# Swapping side chains on a minibinder against a pentatricopeptide repeat protein

The binder covered a mostly helical surface of a putative pentatricopeptide repeat-containing protein from Pentapetalae, where nonpolar and aromatic side chains lay among charged ones. The 76-residue minibinder met this surface with its first and fourth helices.

Target sequence: MTQKGVKPDEVTLLCMLLGYNHSGLVEEGKRIFESMRLHGVFPDRRHYSYMIDLLGRAGQVIEAEELLNQASSTGDSVMWSSLLQSCRIHQTKHVGRRAATKLMDLELEDLSVWLQALNFYSEIGEFETAIYIREVALARKMSGDIALYSHVP

Starting binder: ERSRSSKFKALKKFFEKNPDIEGLIEEQEDDEELEKVAKRIRDGMRKRGGDDDDDDDLLDDLMLYKVLLRVRRRLR

Backbone model:
């Protein structure tokens, strides 16, 4: 069987990215994703999501952030939350701070999103920031129960 | 460690003294304008000429502050 010209379409590339994502094959995923743009195939939300997860799990969070910024309106709170979680695991403070801000900005009324940001700042030792986030969240929620049951620094 | 906490605290203190600028931050839709404000704040708070990495941190802190301010004020 001759190995001649892959004819990538959106679905074929999605399946390849899914495979690379499951296998942790970061450089292969990057190559395929970059080739999409060269072949005029526009990534959709699913392509971005697989790449963000792949890059983030590998600790390449700067590249994941850059990709999310390029995604513009396609980048959603699920992808930013995935990036933030990767930043928690890999302790990447600068990207994580920006991801937390973006996530909160996208979901101004979602307390669970704000708790993710709060936990991130607590875990990286930026306690004054975490305390302020908690204070704003509590003031909006008007609930003391969260403060009583969470071990925020 | 200490310097990280100081920068966000210093930002809050700056806005306590400059409420007009706080209102401008809240309404900025243009990242370029936010960057200009961040540079003005940085220049006013700068005490040591070796903290180049802190310039990026200040913008990040400013963007966070803006989000929190919108929630506090119920701005649409």
């Amino acid at each position: 069987m001759t190995q001649k010209g892959v004819k990538p379409d959106e679905v074929t590339l999605l399946c390849m990215l899914l495979g690379y994502n499951h296998s942790g094959l970061v450089e292969e995923g990057k190559r395929i994703f970059e080739s999409m743009r060269l072949h005029g195939v526009f990534p959709d939300r699913r392509h971005y999501s697989y790449m963000i997860d792949l890059l983030g799990r590998a600790g390449q969070v700067i590249e994941a952030e850059e990709l999310l910024n390029q995604a513009s309106s396609t980048g959603d709170s699920v992808m930013w939350s995935s990036l933030l979680q990767s930043c928690r695991i890999h302790q990447t403070k600068h990207v994580g701070r920006r991801a937390a801000t973006k996530l909160m900005d996208l979901e101004l009324e979602d307390l669970s999103v704000w708790l993710q940001a709060l936990n991130f700042y607590s875990e990286i030792g930026e306690f004054e920031t975490a305390i302020y986030i908690r204070e704003v969240a509590l003031a909006r929620k008007m609930s003391g129960d969260i403060a009583l049951y969470s071990h925020v620094p | 460690e200490r310097s990280r906490s100081s920068k966000f605290k210093a930002l809050k203190k700056f806005f306590e003294k400059n409420p007009d600028i706080e209102g401008l931050i809240e309404e900025q839709e243009d990242d370029e304008e936010l960057e200009k404000v961040a540079k003005r704040i940085r220049d006013g708070m700068r005490k040591r000429g070796g903290d180049d990495d802190d310039d990026d941190d200040l913008l990040d802190d400013l963007m966070l502050y803006k989000v929190l301010l919108r929630v506090r004020r119920r701005l649409r």

All structures and outcomes here were computed rather than measured, so real binding may differ. Each mutant was compared with the baseline, the best design up to that point. Swaps always refer to the binder.

## 1. D61N, V67K

In helix 4, D61 formed a salt bridge with target R97, and V67 rested against target M104 and D105. The mutant was predicted to bind far worse and was dropped. It had no reliable pose, but lysine may have been too long or too charged beside the methionine.

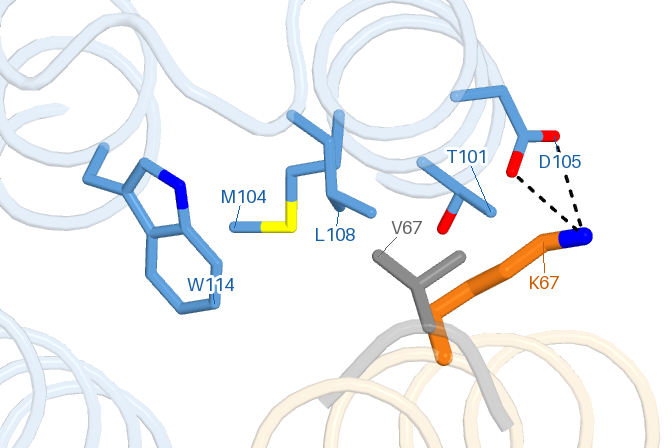
V67K near target M104, D105 and W114, with the old side chain gray, the new one orange and target residues blue. These views use one predicted model apiece and draw its polar contacts as dashes; the discussion ignores those that don't recur across predictions.

## 2. Y65L, V67E

Y65 leaned on target Y132, and V67 on target M104 and D105. Predicted affinity decreased sharply, so the baseline stayed. The new contacts were uncertain. Glutamate may have repelled target D105, while leucine gave up an aromatic contact.

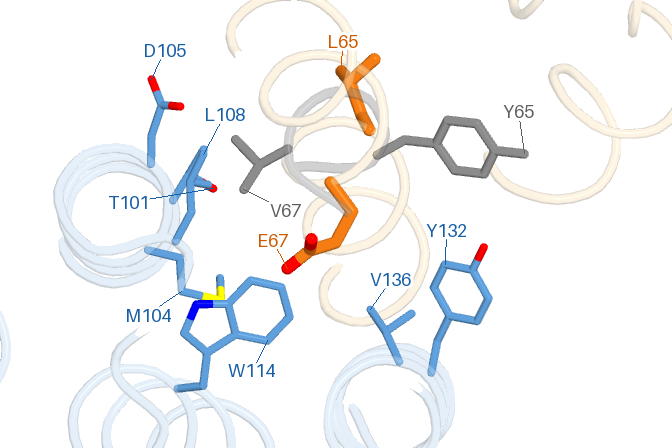
V67E and Y65L overlaid on the earlier pose, near target M104, D105 and Y132.

## 3. F8Q, K9S

In helix 1, F8 lay against target T129 and Y132, and K9 against target E128. The swaps were predicted to impair binding and were discarded. No dependable pose emerged, perhaps because the smaller, polar replacements offered less packing surface.

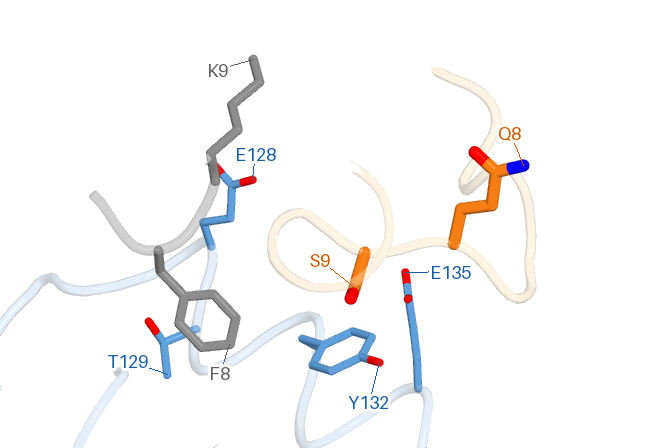
F8Q and K9S overlaid on the earlier pose, near target E128, T129 and Y132.

## 4. F8L, R72Y

Both old residues met target Y132, F8 through packing and R72 through a hydrogen bond. The mutant was predicted to bind worse and was set aside, its placement unclear. Nonpolar character alone may not have sufficed at position 8, though R72Y could equally have been responsible.

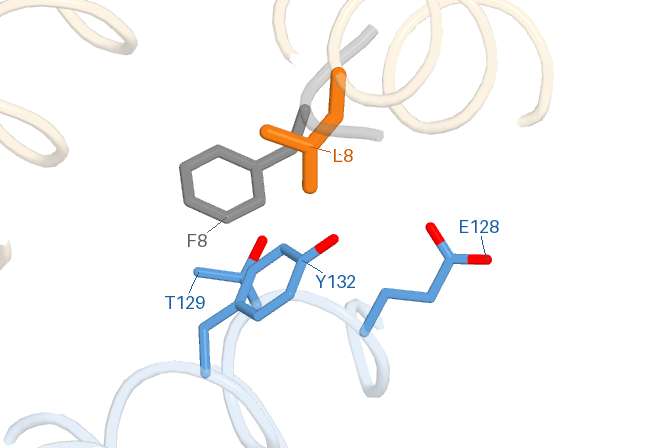
F8L beside target E128, T129 and Y132.

## 5. K9Y, D57Q, L64Q, L68R

K9 touched target E128, and D57 bonded with target H94 and R97. L64 sat against target M104 and Y121, and L68 among target W114, Y132, I133 and V136. The swaps were predicted to diminish binding greatly and were rejected. Although the pose was unresolved, putting polar and charged groups on this nonpolar patch was a likely cost.

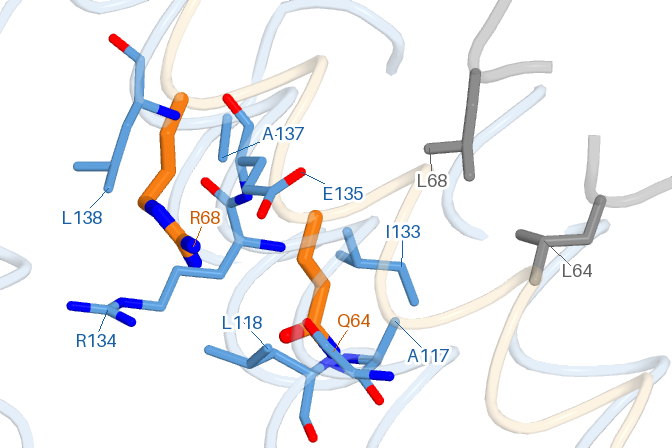
L68R and L64Q overlaid on the earlier pose, near target A117, L118 and I133.

## 6. V71I, R72M

V71 nestled among target L108, W114, V136 and R140, while R72 hydrogen-bonded to target Y132. Predicted affinity decreased, and neither swap was kept. The binder could not be placed reliably. Isoleucine may have crowded its site, and methionine could not donate the hydrogen bond.

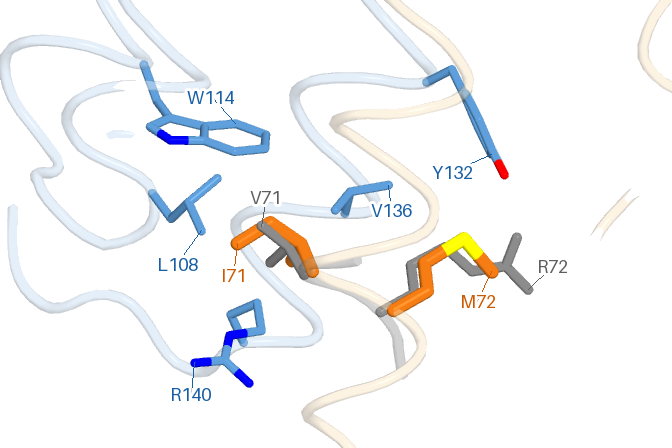
V71I and R72M among target L108, W114, Y132, V136 and R140.

## 7. D57V, V67T

D57 hydrogen-bonded to target H94 and held target R97 by a salt bridge and a backbone hydrogen bond. V67 contacted target M104 and D105. Predicted affinity was essentially unchanged, and the baseline stood.

V57 merely rested on target H94, T67 kept valine's contacts, and binder D61 now lay near the like-charged target E126. Threonine's valine-like shape probably suited position 67 better than lysine or glutamate had.

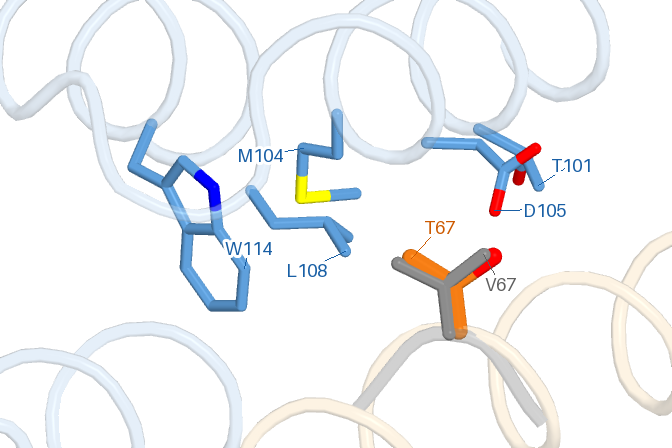
V67T beside target T101, M104 and D105.

## 8. R4W, F8T

R4 touched target E126 and the like-charged R97, while F8 covered target T129 and Y132. The pair was predicted to impair binding and was dropped. No trustworthy pose remained. As in mutants 3 and 4, losing the phenylalanine ring was a plausible but unisolated cause.

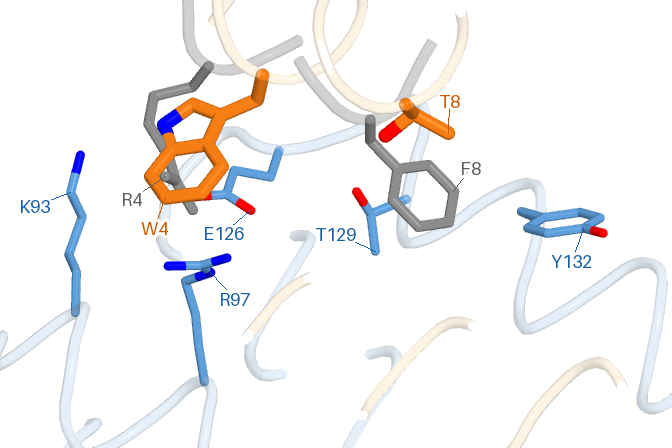
R4W and F8T near target R97, E126, T129 and Y132.

## 9. K12L, D57Y, L68M, R70Y

K12 touched target Y132, D57 engaged target H94 and R97, L68 occupied the nonpolar patch, and R70 paired with target D105. The mutant was predicted to bind much worse and was discarded. Its contacts could not be assigned, but lost salt bridges or a poorer fit at position 68 may have contributed.

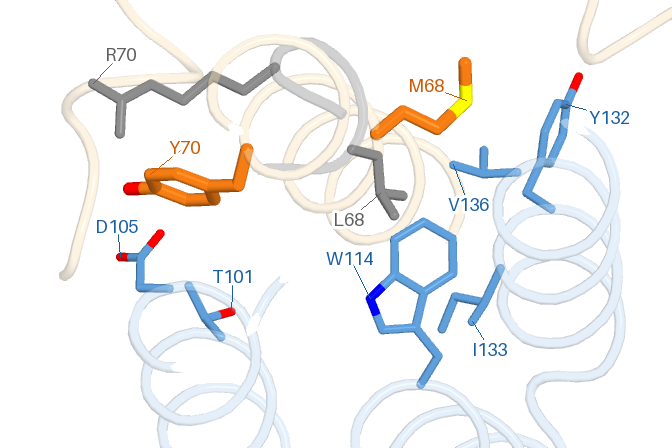
L68M and R70Y near target D105, W114, Y132 and I133.

## 10. D57A, D61F

Both aspartates formed salt bridges with target R97, and D57 also bonded to target H94. The mutant was predicted to bind about as well as the baseline, which was retained. Neither new residue held a lasting contact, while binder F8 gained packing against target E128. These salt bridges therefore seemed dispensable.

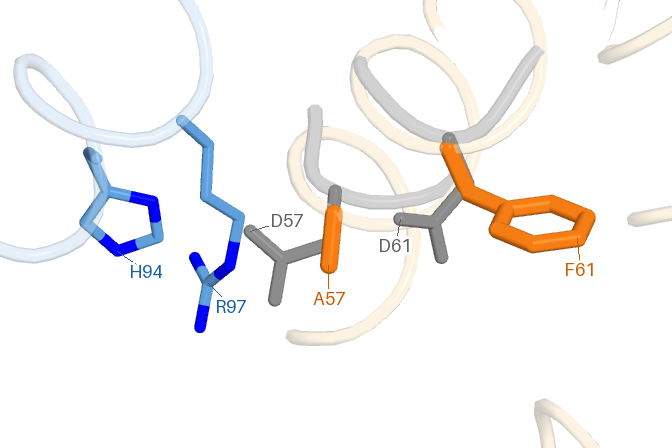
D57A and D61F with target H94 and R97.

## 11. R4P, K9R, F14W, R72K

R4 lay against target R97 and E126, K9 touched target E128, and R72 bonded to target Y132. F14 had no stable target partner. Predicted affinity stayed about level, so the swaps were not adopted.

R9 added a salt bridge to target E128, and K72 preserved the hydrogen bond. P4 only grazed target G125, and W14 remained unengaged. Gains and losses may have cancelled.

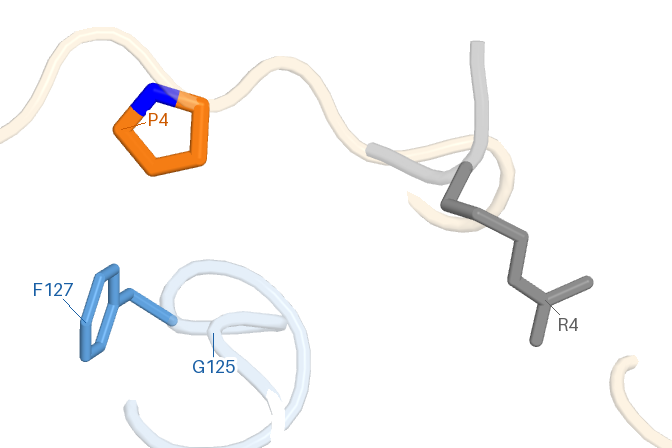
R4P near target G125 and F127, with the old binder overlaid on the new pose.

## 12. G50K, V71A

G50 sat in a loop without a lasting target contact, whereas V71 met target L108, W114, V136 and R140. Predicted binding hardly moved, and the baseline remained. K50 found no partner. A71 still touched target W114 and made a backbone hydrogen bond to target R140, possibly offsetting the reduced packing.

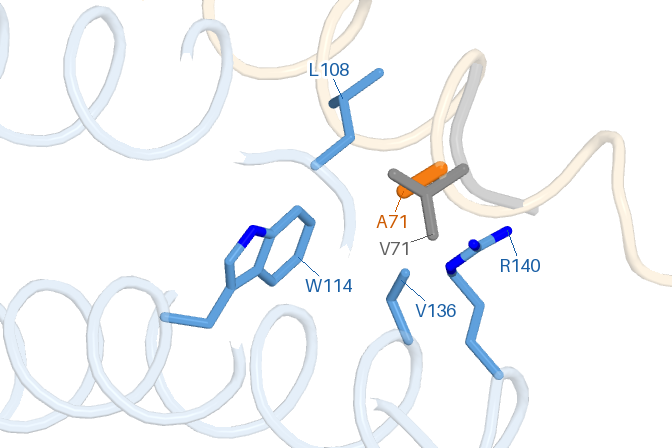
V71A among target L108, W114, V136 and R140.

## 13. R4P, S5N, D61H, L64A

R4 met target R97 and E126, S5 brushed target E128, D61 paired with target R97, and L64 covered target M104 and Y121. The swaps were predicted to diminish binding and were not kept. The pose was uncertain. Shortening L64 was a reasonable suspect, since changes at positions 4 and 61 had been tolerated in other combinations.

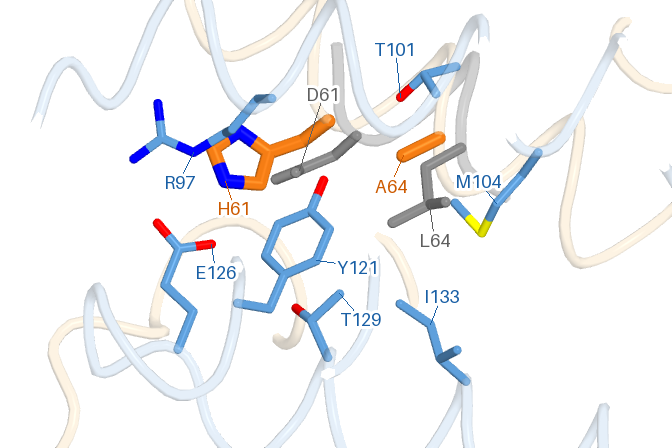
L64A and D61H near target R97, M104 and Y121.

## 14. D56E, D60E

In helix 4, D56 had no persistent target contact, and D60 formed a salt bridge with target R98. The swaps were predicted to improve binding, and this mutant became the baseline.

E56 reached target H94 and paired with target R98. E60 formed salt bridges with target R97 and R98 and hydrogen-bonded to target H94, a bond that binder D57 lost. The longer side chains probably carried the same charge closer to this basic patch.

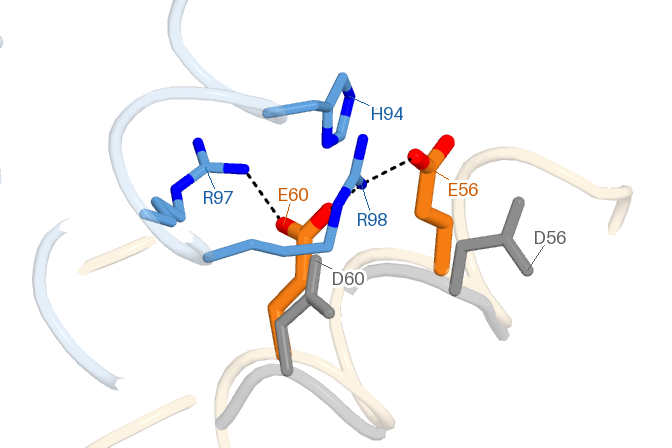
D60E and D56E beside target H94, R97 and R98.

## 15. D51P, D61F

In the new baseline, neither loop residue D51 nor helix residue D61 contacted the target consistently. Predicted affinity increased greatly, and both swaps were carried forward.

The contacts did not explain this: neither new residue engaged the target, and binder Y65 lost its packing against target Y132. Proline may have stiffened the loop, or removing charges may have eased repulsion within this acidic stretch of the binder.

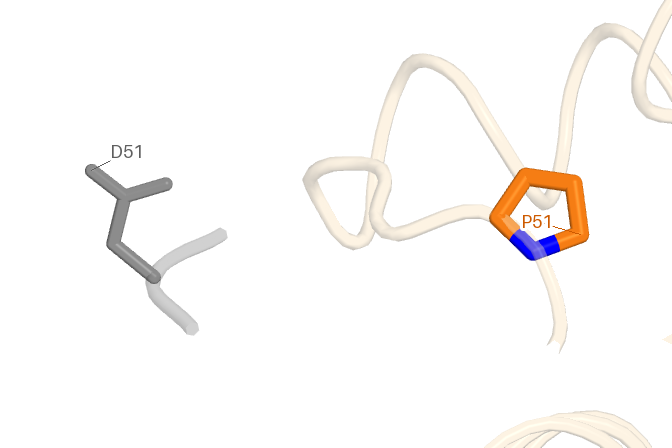
D51P with the old binder overlaid on the new pose and no target residue close enough to draw.

## 16. S5N, K9R, D57N, R72K

S5 skimmed target E128 and K9 rested against it. D57 paired with target R97, and R72 bonded to target Y132. The swaps were predicted to boost binding and joined the baseline.

N5 hydrogen-bonded to the backbone of target G125, F127 and E128, and R9 formed a salt bridge with target E128. K72 retained the hydrogen bond, N57 only brushed target H94 and R97, and binder L75 lost contact with target A139. The added helix 1 bonds probably outweighed the losses, although S5N and K9R had each appeared earlier in combinations that brought no gain.

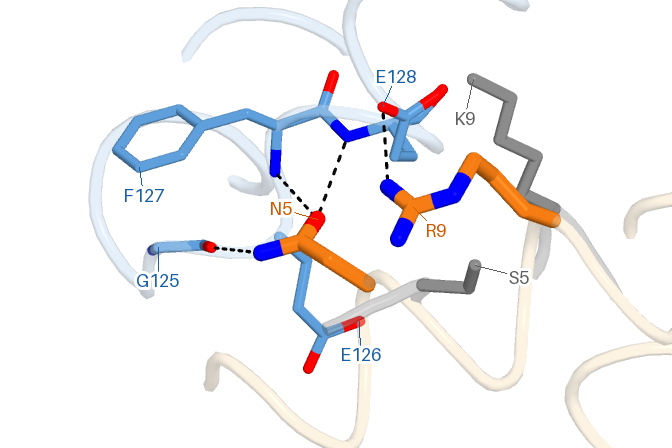
S5N and K9R near target G125, E126, F127 and E128, with the old binder overlaid on the new pose.

## The final design

Mutant 16 was the best overall and was predicted to bind far better than the start. It carried S5N, K9R, D51P, D56E, D57N, D60E, D61F and R72K.

Final binder: ERSRNSKFRALKKFFEKNPDIEGLIEEQEDDEELEKVAKRIRDGMRKRGGPDDDDENLLEFLMLYKVLLRVKRRLR

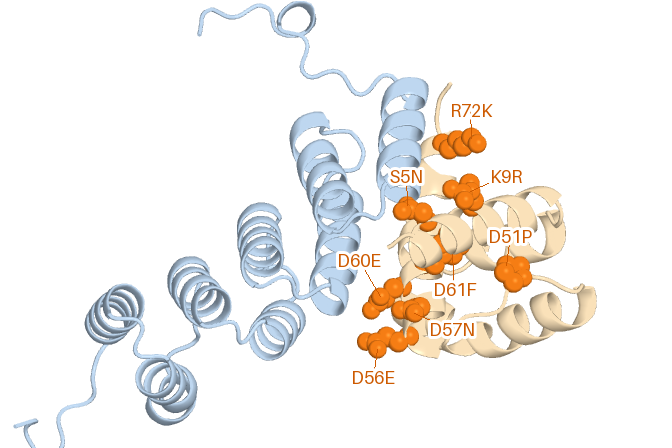
The whole final complex, with the target pale blue, the binder pale orange and side chains differing from the start as orange spheres.

## What the predictions favored

Because swaps always came in groups, the preferences at single positions remained inferences. The predictions favored a nonpolar center on helix 4, with L64 against target M104 and Y121, and L68 among target W114, Y132, I133 and V136. Compact side chains suited the neighboring sites: valine or threonine at 67, and valine or alanine at 71. Target Y132 was best met by an aromatic F8 and a hydrogen-bond donor, arginine or lysine, at 72.

Around that center, the predictions favored glutamates at 56 and 60 facing target H94, R97 and R98, asparagine at 5 for the target backbone, and arginine at 9 for target E128. Proline at 51 and phenylalanine at 61 were favored together despite making no lasting contact, and position 57 did not need a charge. The combinations to avoid were those that removed the F8 ring, replaced L64 or L68, or placed a long, charged side chain at 67.